# Substitutions in a nanobody directed at an archaeal maturation protease

The starting design was a 122-residue nanobody (VHH) modeled against the nickel-type superoxide dismutase maturation protease from Archaea.

Target sequence: MSEDSGDTCLVRINGDSMWPTLRDGDEVECDLGAYEKAPPKVGEIVLSIHPLKSSVRVVKRVTRMNEKGQAILEGDNPDPLATTDSHAFGPVSIHLILGRIVTLDEE

Starting nanobody: QVQLQESGGGLVQAGGSLRLSCAASGNIFRIVIMGWYRQAPGKEREFVASINSNGYTDYADSVKGRFTISRDNAKNTVYLQMNSLKPEDTAVYYCAVIVLEDRYGPNIYEYWGQGTQVTVSS

Predicted complex (target, then binder):
């Protein structure tokens, strides 16, 4: 059951980096208020601004938080050609993380 | 379209303070990041500070402890309080915002202000 309106948006997934968890063309809810009181946790899927391309958004999983409090973002797809993530663009500062992708498994 | 209105620049003596403001208006569902950049003559534009809609901030190392970014979400306005100003802070300061214009399938859009001159004299 989603939270009340005003703090969600609908995100269309482009590409295969989160396969098989999220597939190209999927539409998923993003809770833009998820991190108002606490930062992202390891295991969560987030909507973020690309740290090197401010007009580009990415959807990736937080796999680790480093000692500076930055998130390591990685795609779920095991094919290395399908994934451009923190191996390519480095750790992501929390101020670039916009919200949490809501999946059915989170009930 | 989104419009940005910057204010608060000017001439100040070293050690002084200024407060920059930038108000955003237009077709906006959510302003997800607001920030400040600066460009000194002959140099590339550089990041100064940003704040997201959840209140998380980031600062360039050169301004940490001297500059404070804040935002008023009700007014769609970001502020930059600049204390202990130095001549090397002299630059044109640009407001930038990243917005979602729609709730459904939103692309993100980046908008820039026209810039405001800050000059710090010795």
């Amino acid at each position: 059951m989603s939270e009340d309106s005003g703090d969600t948006c609908l995100v269309r997934i482009n590409g295969d980096s989160m396969w098989p968890t999220l597939r190209d063309g999927d539409e998923v809810e993003c809770d833009l208020g998820a991190y108002e009181k606490a930062p992202p946790k390891v295991g969560e899927i987030v909507l973020s601004i690309h740290p090197l391309k401010s007009s580009v958004r990415v959807v990736k999983r937080v796999t680790r938080m480093n000692e500076k409090g930055q998130a390591i973002l990685e795609g779920d797809n095991p094919d290395p050609l399908a994934t451009t993530d923190s191996h390519a663009f480095g750790p992501v500062s929390i101020h670039l993380i916009l919200g949490r992708i809501v999946t059915l498994d989170e009930e | 379209q989104v419009q940005l209105q910057e204010s608060g620049g000017g001439l100040v003596q070293a050690g002084g303070s200024l407060r920059l403001s930038c108000a955003a208006s237009g077709n906006i569902f959510r302003i997800v990041i607001m920030g400040w950049y600066r460009q000194a003559p002959g140099k590339e534009r550089e990041f100064v500070a940003s704040i997201n809609s959840n209140g998380y901030t980031d600062y360039a190392d050169s301004v940490k402890g001297r500059f404070t970014i804040s935002r008023d979400n009700a007014k769609n306005t970001v502020y930059l309080q600049m204390n202990s100003l130095k001549p090397e802070d002299t630059a044109v300061y640009y407001c930038a915002v990243i917005v979602l214009e729609d709730r459904y399938g939103p692309n993100i859009y980046e908008y820039w202000g026209q810039g405001t001159q800050v000059t710090v004299s010795s």

Numbering is sequential along each chain and follows no antibody scheme. All structures and effects on binding were computed, and none was tested experimentally.

The nanobody's CDR1 loop rested on target Leu32, Leu96 and Leu98 and formed a salt bridge with Asp7. CDR2 lay against target Tyr35 and His95, while CDR3 paired with the backbone of target Leu10 and reached across to Ile49 and Arg57. Each variant was made from the best design so far, called the baseline, and compared with it. Substituted residues always belong to the binder.

## Ile33→Leu/Asp58→Asn/Tyr104→Leu/Glu110→Trp

Ile33 had packed against target Leu96 and Leu98, Asp58 against His95 and Tyr104 against Leu10, while Glu110 hydrogen-bonded to target Ser54. Predicted affinity worsened greatly. No reliable pose emerged; losing the Glu110 bond may have contributed, but the four effects could not be separated.

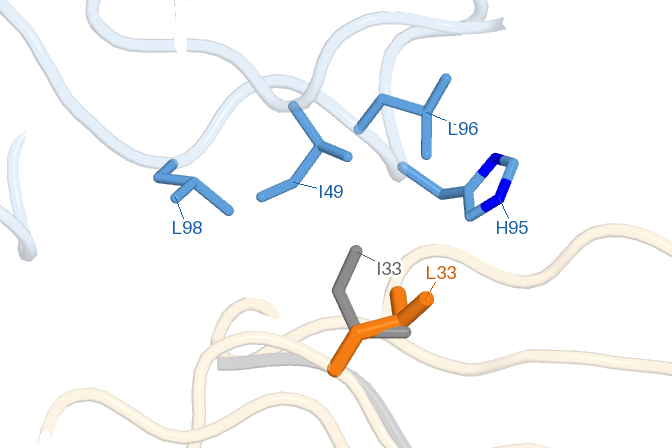
Ile33→Leu is overlaid on the baseline pose near target Ile49, His95, Leu96 and Leu98, with the old side chain gray, the new one orange and target residues blue. Each close-up shows one of several predicted models, with close polar atoms joined by dashes; the text counts only contacts that most of the models share.

## Tyr56→Trp/Ile98→Ser/Arg103→Leu/Ile108→Lys

Tyr56 had hydrogen-bonded to the target backbone at Tyr35 and Ala38, and Arg103 at Thr8 and Leu10. Both isoleucines touched target Ile49. Modeled binding was severely impaired. The nanobody could not be placed confidently, perhaps partly because serine and lysine made poor partners for the nonpolar Ile49.

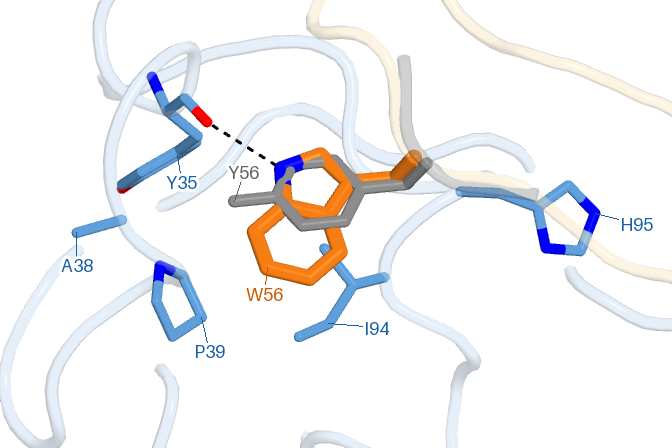
Tyr56→Trp is shown with target Tyr35, Ala38, Pro39, Ile94 and His95.

## Phe29→Trp/Asn54→Arg/Asp58→Tyr/Gly105→Lys

Phe29 had contacted target Leu32, Asn54 target Tyr35 and Glu36, and Asp58 target His95; Gly105 paired with the target backbone at Leu10. Against the baseline, computed binding was far inferior. The pose was uncertain, and since every replacement was larger, crowding was a plausible cause.

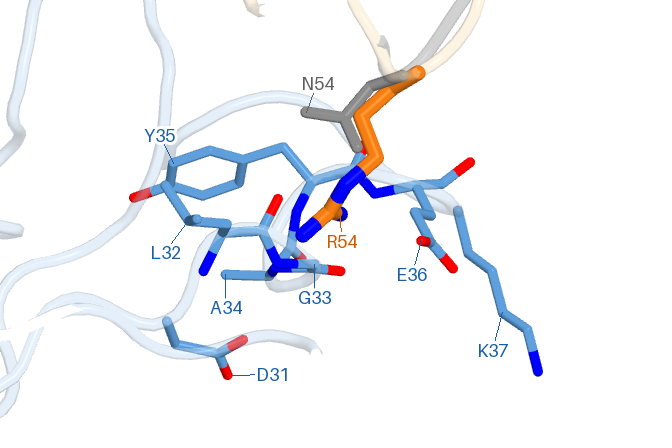
Asn54→Arg is overlaid on the baseline pose beside target residues Asp31 to Lys37.

## Tyr56→Phe/Arg103→Ser/Ile108→Thr/Glu110→Leu

Tyr56 had hydrogen-bonded to target Tyr35 and Ala38, Arg103 to Thr8 and Leu10, and Glu110 to Ser54. Ile108 covered target Ile49 and Ser55 through Arg57. The predicted strength of binding shrank sharply. No dependable complex resulted, possibly because several hydrogen-bonding groups were removed together.

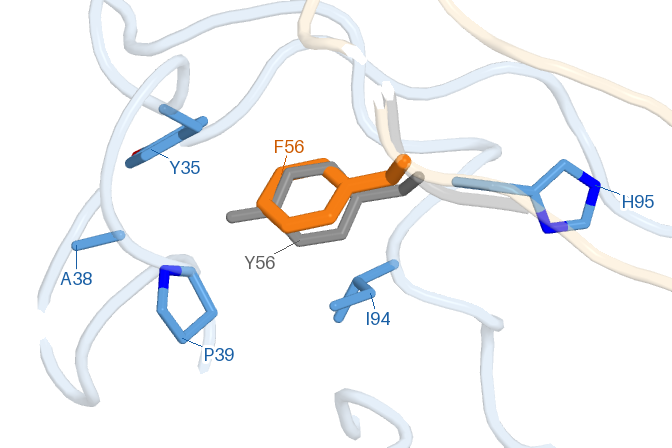
Tyr56→Phe is shown among target Tyr35, Ala38, Pro39, Ile94 and His95.

## Asp102→Ser/Gly105→Ile/Pro106→Ala/Ile108→Leu

Asp102 had no steady partner, Gly105 bonded to the backbone of target Leu10, Pro106 touched target Cys9, and Ile108 covered target Ile49 and Ser55 through Arg57. Expected affinity was roughly maintained, and the baseline was kept.

The backbone bond to target Leu10 passed from position 105 to Ala106, which also packed against target Cys9 and Val11 and bonded to Arg57. Unlike proline, alanine has an amide hydrogen to donate. Losses may have offset these gains: Leu108 kept only target Ser55 and Arg57, Tyr56 lost some contacts, and Tyr104 stopped packing against the target.

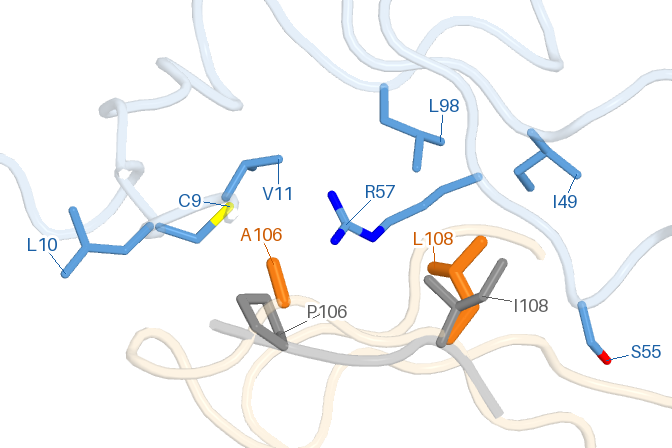
Ile108→Leu and Pro106→Ala are shown with target Cys9, Leu10, Val11, Ser55 and Arg57.

## Glu101→Tyr/Tyr104→Leu/Gly105→Ile

Glu101 had made no lasting contact, whereas Tyr104 and Gly105 both engaged target Leu10. The prediction was essentially no change, and the substitutions were not carried forward.

Leu104 still packed against target Leu10, and Ile105 kept the backbone bond while touching target Cys9, which Arg103 released. Binder Asn54 gained a bond to the backbone of target Leu32. The pairing probably tolerated isoleucine because it relied on main-chain atoms.

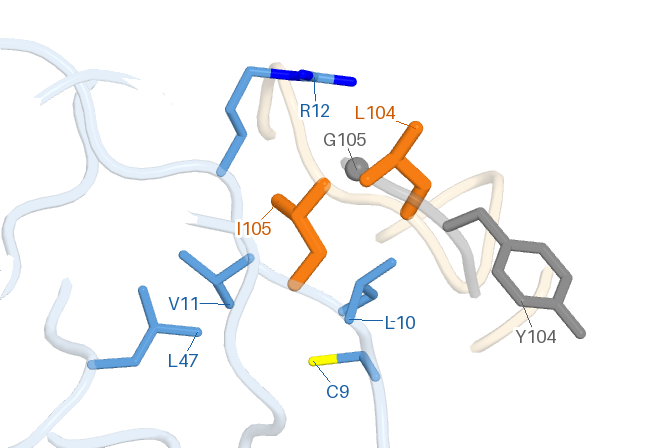
Gly105→Ile and Tyr104→Leu are shown along target residues Cys9 to Arg12.

## Ile33→Leu/Asn107→Glu/Ile108→Leu

Ile33 had rested on target Leu96 and Leu98, and Ile108 on target Ile49 and Ser55 through Arg57; Asn107 had no stable partner. Predicted affinity improved, and this variant became the baseline.

Glu107 formed a salt bridge with target Arg57. Leu33 shifted to target Ile49 and His95, and Leu108 retained all the earlier partners except Val56. The new charge pair was the likeliest source of the gain, although no variant isolated it.

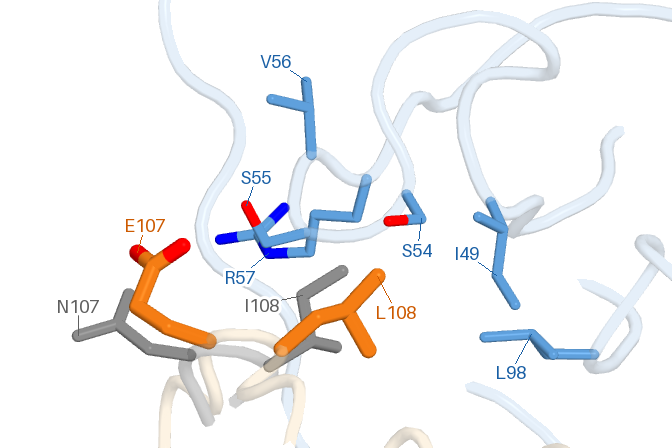
Ile108→Leu and Asn107→Glu are shown with target Ile49, Ser55 and Arg57.

## Arg30→Tyr/Tyr56→Arg/Glu110→Tyr

Arg30 had formed the salt bridge with target Asp7, Tyr56 sat among target Tyr35, Ile94 and His95, and Glu110 bonded to target Ser54. Binding was predicted to be heavily impaired. The model gave no trustworthy pose; a flexible, charged arginine may have been a poor substitute for the ring at position 56.

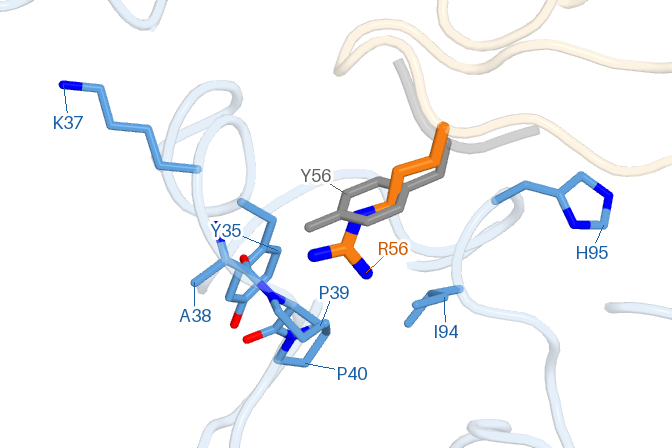
Tyr56→Arg is overlaid on the baseline pose near target Tyr35, Ala38, Ile94 and His95.

## Asn52→Gly/Asn54→Ala/Tyr56→Lys/Asp58→Arg

Asn52 had hydrogen-bonded to the target backbone at Ile94, His95 and Ile97, and the other three residues together covered target Tyr35, Glu36, Ile94 and His95. Modeled binding proved far inferior to that of the baseline. Placement was unreliable, plausibly because CDR2 lost its side-chain amides and aromatic packing at once.

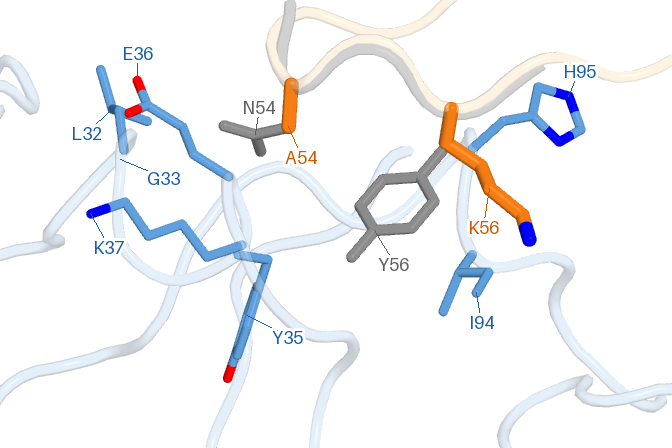
Tyr56→Lys and Asn54→Ala are overlaid on the baseline pose near target Tyr35, Glu36 and His95.

## Ser50→Gln/Asn54→Asp/Tyr104→Phe/Leu108→Tyr

Ser50 had bonded to target His95, Asn54 lay against target Tyr35 and Glu36, Tyr104 grazed target Leu10, and Leu108 touched target Ile49, Ser55 and Arg57. Computed binding strength fell steeply. Without a settled pose, repulsion between Asp54 and target Glu36 and crowding at positions 50 and 108 remained only possibilities.

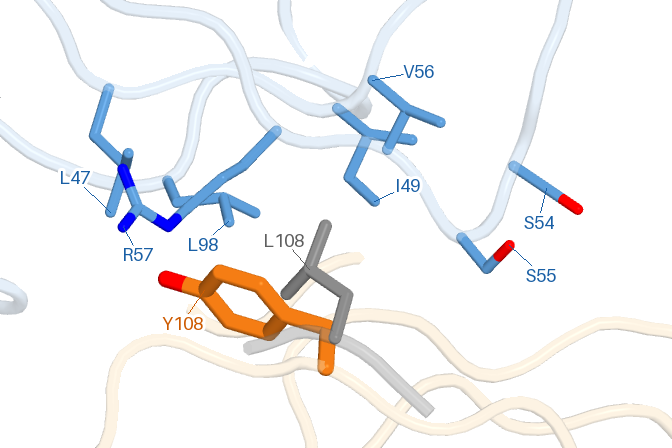
Leu108→Tyr is overlaid on the baseline pose near target Ile49, Ser55, Arg57 and Leu98.

## Asn54→Leu/Tyr56→Ala/Ile98→Arg/Arg103→Val

Asn54 and Tyr56 had both contacted target Tyr35, Ile98 touched target Ile49 and Ser54, and Arg103 lay along target Cys9 and Leu10. Relative to the baseline, expected affinity decreased greatly. No credible arrangement was found. Removing the Tyr56 ring and putting a charge beside target Ile49 could each have been costly.

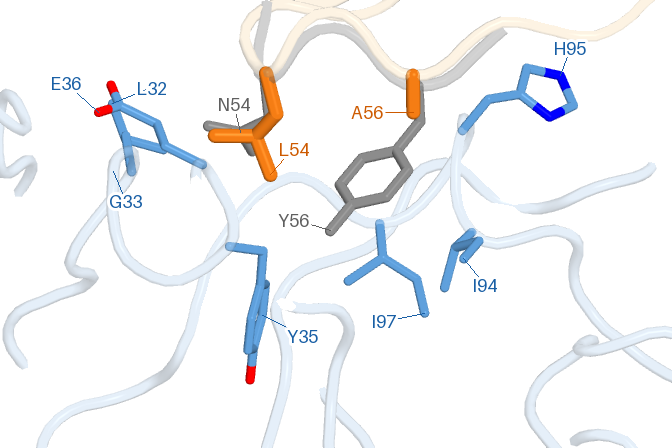
Asn54→Leu and Tyr56→Ala are overlaid on the baseline pose near target Tyr35, Glu36 and Ile94.

## Leu33→Asn/Asn52→Ile/Tyr104→Asp/Gly105→Tyr

Leu33 had touched target Ile49 and His95, Asn52 bonded to the target backbone around His95, and Tyr104 and Gly105 adjoined target Leu10. The prediction was a large regression. The pose was unresolved, but isoleucine cannot reproduce the side-chain hydrogen bonds of Asn52, which may have mattered.

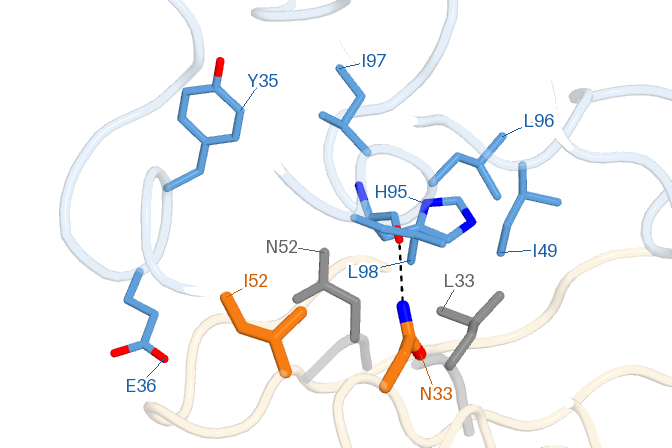
Asn52→Ile and Leu33→Asn are shown with target Ile49 and His95 to Leu98.

## Leu33→Asp/Asp58→Ser/Tyr104→Ser

Leu33 had packed against target Ile49 and, like Asp58, against target His95; Tyr104 only brushed target Leu10. Predicted affinity worsened markedly. The complex could not be modeled with confidence, and the cost of burying a carboxylate beside target Ile49 was one possible reason.

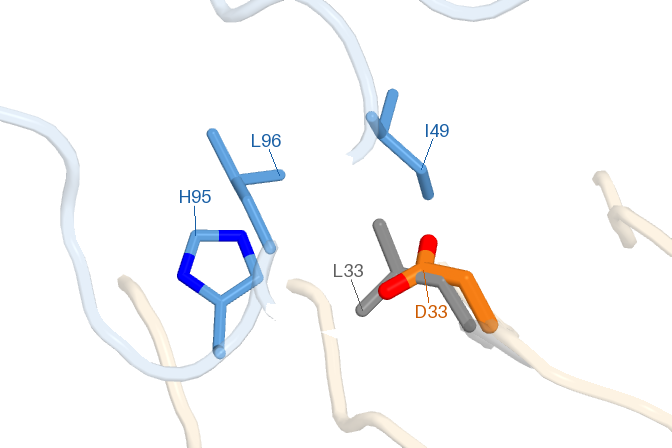
Leu33→Asp is shown with target Ile49, His95 and Leu96.

## Arg30→His/Tyr56→Trp/Leu108→Tyr/Glu110→Gly

Arg30 had paired with target Asp7, Tyr56 bonded to target Tyr35 and Ala38, Leu108 touched target Ile49, Ser55 and Arg57, and Glu110 bonded to target Ser54. Modeled binding was strongly impaired. No clear pose remained; the larger rings at 56 and 108 may have fitted poorly.

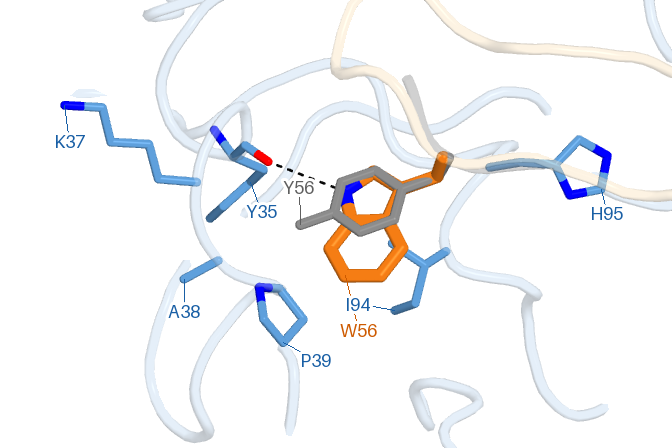
Tyr56→Trp is shown beside target Tyr35, Lys37, Ala38, Pro39 and His95.

## Ser53→Lys/Asp58→Ala/Glu101→Leu/Pro106→Ala

Ser53 and Glu101 had lacked steady contacts, Asp58 touched target His95, and Pro106 touched target Cys9 while its backbone bonded to Arg57. Computed binding was superior, and the variant became the baseline.

Lys53 formed salt bridges with target Asp7 and Glu36. Ala106 paired with the backbone of target Leu10, packed against Val11 and kept the Arg57 bond. Ala58 still touched target His95, Leu101 remained free, and binder Phe29 and Arg30 left target Leu32. Since Ala106 had also appeared in a neutral variant, better charge complementarity with this acidic target probably contributed.

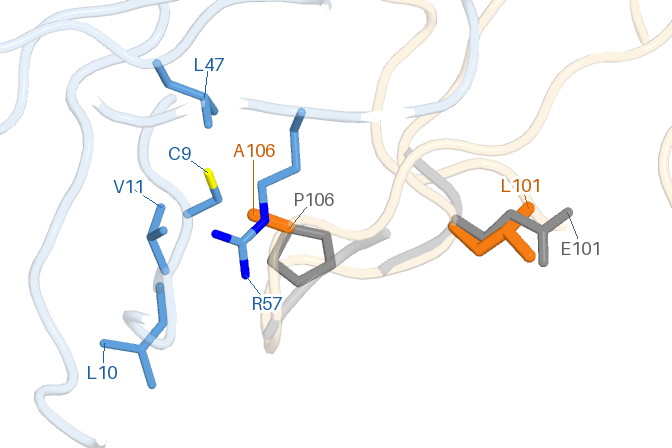
Pro106→Ala and Glu101→Leu are shown with target Cys9, Leu10, Val11 and Arg57.

## Leu33→Trp/Ile98→Leu/Arg103→Leu

Leu33 and Ile98 had shared target Ile49, while Arg103 ran along target Thr8, Cys9 and Leu10. The predicted strength of binding dropped sharply. The nanobody found no convincing position, perhaps because tryptophan overfilled the space at target Ile49 or Leu103 lacked arginine's hydrogen-bonding group.

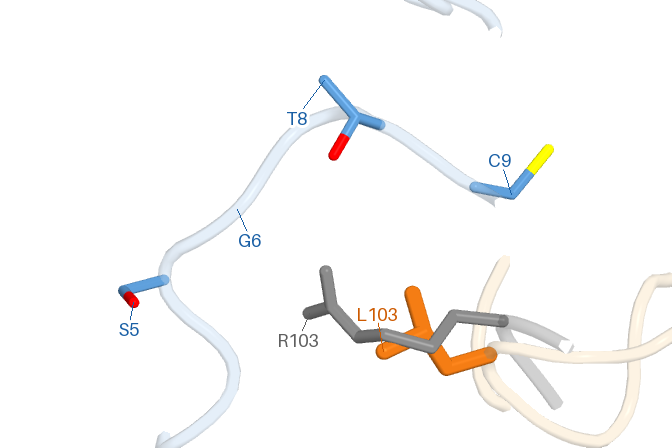
Arg103→Leu is shown with target Ser5, Gly6, Thr8 and Cys9.

## Arg30→Ser/Leu100→Ile/Asp102→Ser/Gly105→Ile

Arg30 had paired with target Asp7, Leu100 touched target Cys9 and Leu32, Gly105 bonded to target Leu10, and Asp102 had no regular partner. Expected affinity increased, and all four substitutions entered the baseline.

Ser30 and Ile105 only grazed target Leu32 and Leu10, respectively, Ile100 kept target Leu32, and Ser102 stayed free. Elsewhere, binder Phe29 reached target Thr8 and Asn54 bonded to the target backbone at Leu32 and Glu36, while Lys53 lost its Glu36 bridge. Contacts at the substituted positions did not explain the gain, which may have come from a resettling of the loops.

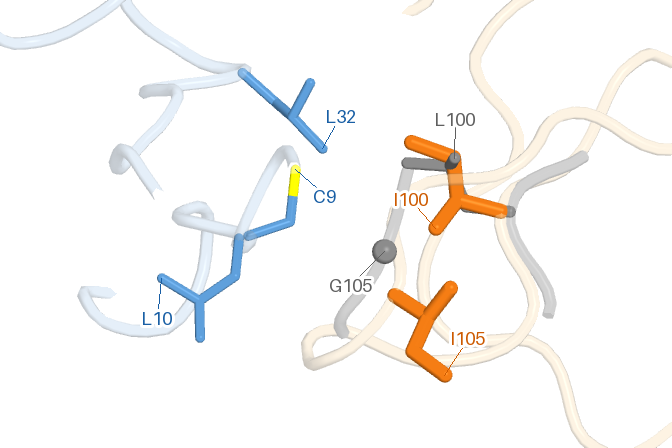
Leu100→Ile and Gly105→Ile are shown with target Cys9, Leu10 and Leu32.

## Tyr56→Phe/Tyr104→Ile/Ile105→Phe/Leu108→His

Tyr56 had bonded to the target backbone at Tyr35 and Ala38, Tyr104 and Ile105 skimmed target Leu10, and Leu108 touched target Ser55, Arg57 and Leu98. The prediction was a large regression from the baseline.

Phe56 preserved the ring packing but, lacking a hydroxyl, lost the hydrogen bonds. His108 contacted only target Arg57, adding a hydrogen bond, Ile104 still skimmed target Leu10, and Phe105 had no steady contact. Binder Leu33 and Ala106 lost target Ile49 and Val11, respectively, although Val32 and Lys53 gained target Leu32. The missing hydroxyl and reduced nonpolar packing around position 108 were plausible joint causes.

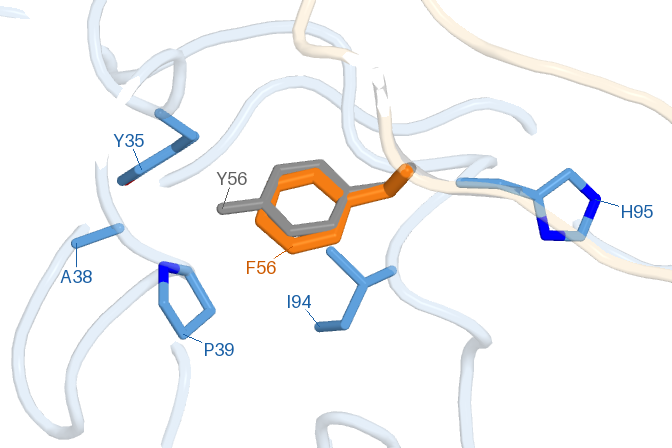
Tyr56→Phe is shown with target Tyr35, Ala38, Pro39, Ile94 and His95.

## The final design

The best design carried Arg30→Ser/Ile33→Leu/Ser53→Lys/Asp58→Ala/Leu100→Ile/Glu101→Leu/Asp102→Ser/Gly105→Ile/Pro106→Ala/Asn107→Glu/Ile108→Leu. Its predicted binding was far better than that of the starting design, and its interface was modeled with confidence.

Final sequence: QVQLQESGGGLVQAGGSLRLSCAASGNIFSIVLMGWYRQAPGKEREFVASINKNGYTAYADSVKGRFTISRDNAKNTVYLQMNSLKPEDTAVYYCAVIVILSRYIAELYEYWGQGTQVTVSS

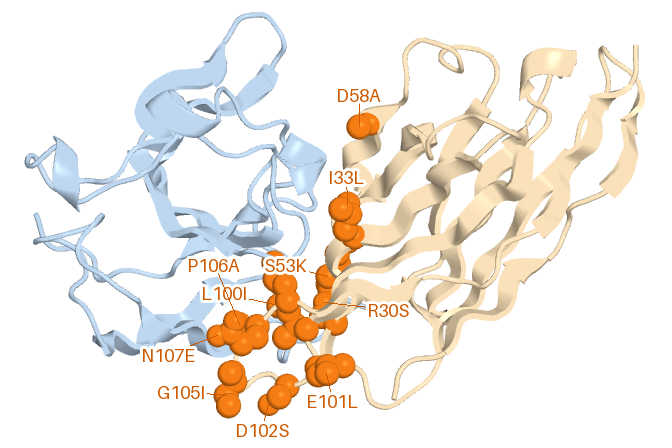
The final complex is shown with the target pale blue, the binder pale orange and the side chains that differ from the start as orange spheres.

## What the target wants from a binder

The predictions favored a CDR2 that hydrogen-bonds to the target backbone: Asn52 at target Ile94, His95 and Ile97, Asn54 at target Leu32 and Glu36, and Tyr56 at target Tyr35 and Ala38, with its ring against Pro39, Ile94 and His95. They favored aliphatic side chains at binder positions 33, 98, 100 and 108 to cover target Ile49, Leu32 and Leu98. In CDR3, they favored Arg103 and Ala106 pairing with the backbone of target Leu10, and Glu110 bonding to target Ser54 and Ser55. Complementary charges at previously unused positions accompanied gains, with Lys53 facing target Asp7 and Glu107 facing target Arg57.

The predictions disfavored variants that replaced binder Asn52, Asn54, Tyr56, Ile98, Arg103 or Glu110, or that put polar or aromatic residues at 33 or 108. Positions 101 and 102 made no steady contact and tolerated change. Because substitutions always came in groups, each preference is an inference, but together they argued against stripping the hydrogen bonds of CDR2 or placing charge or extra bulk on the nonpolar patch at target Ile49.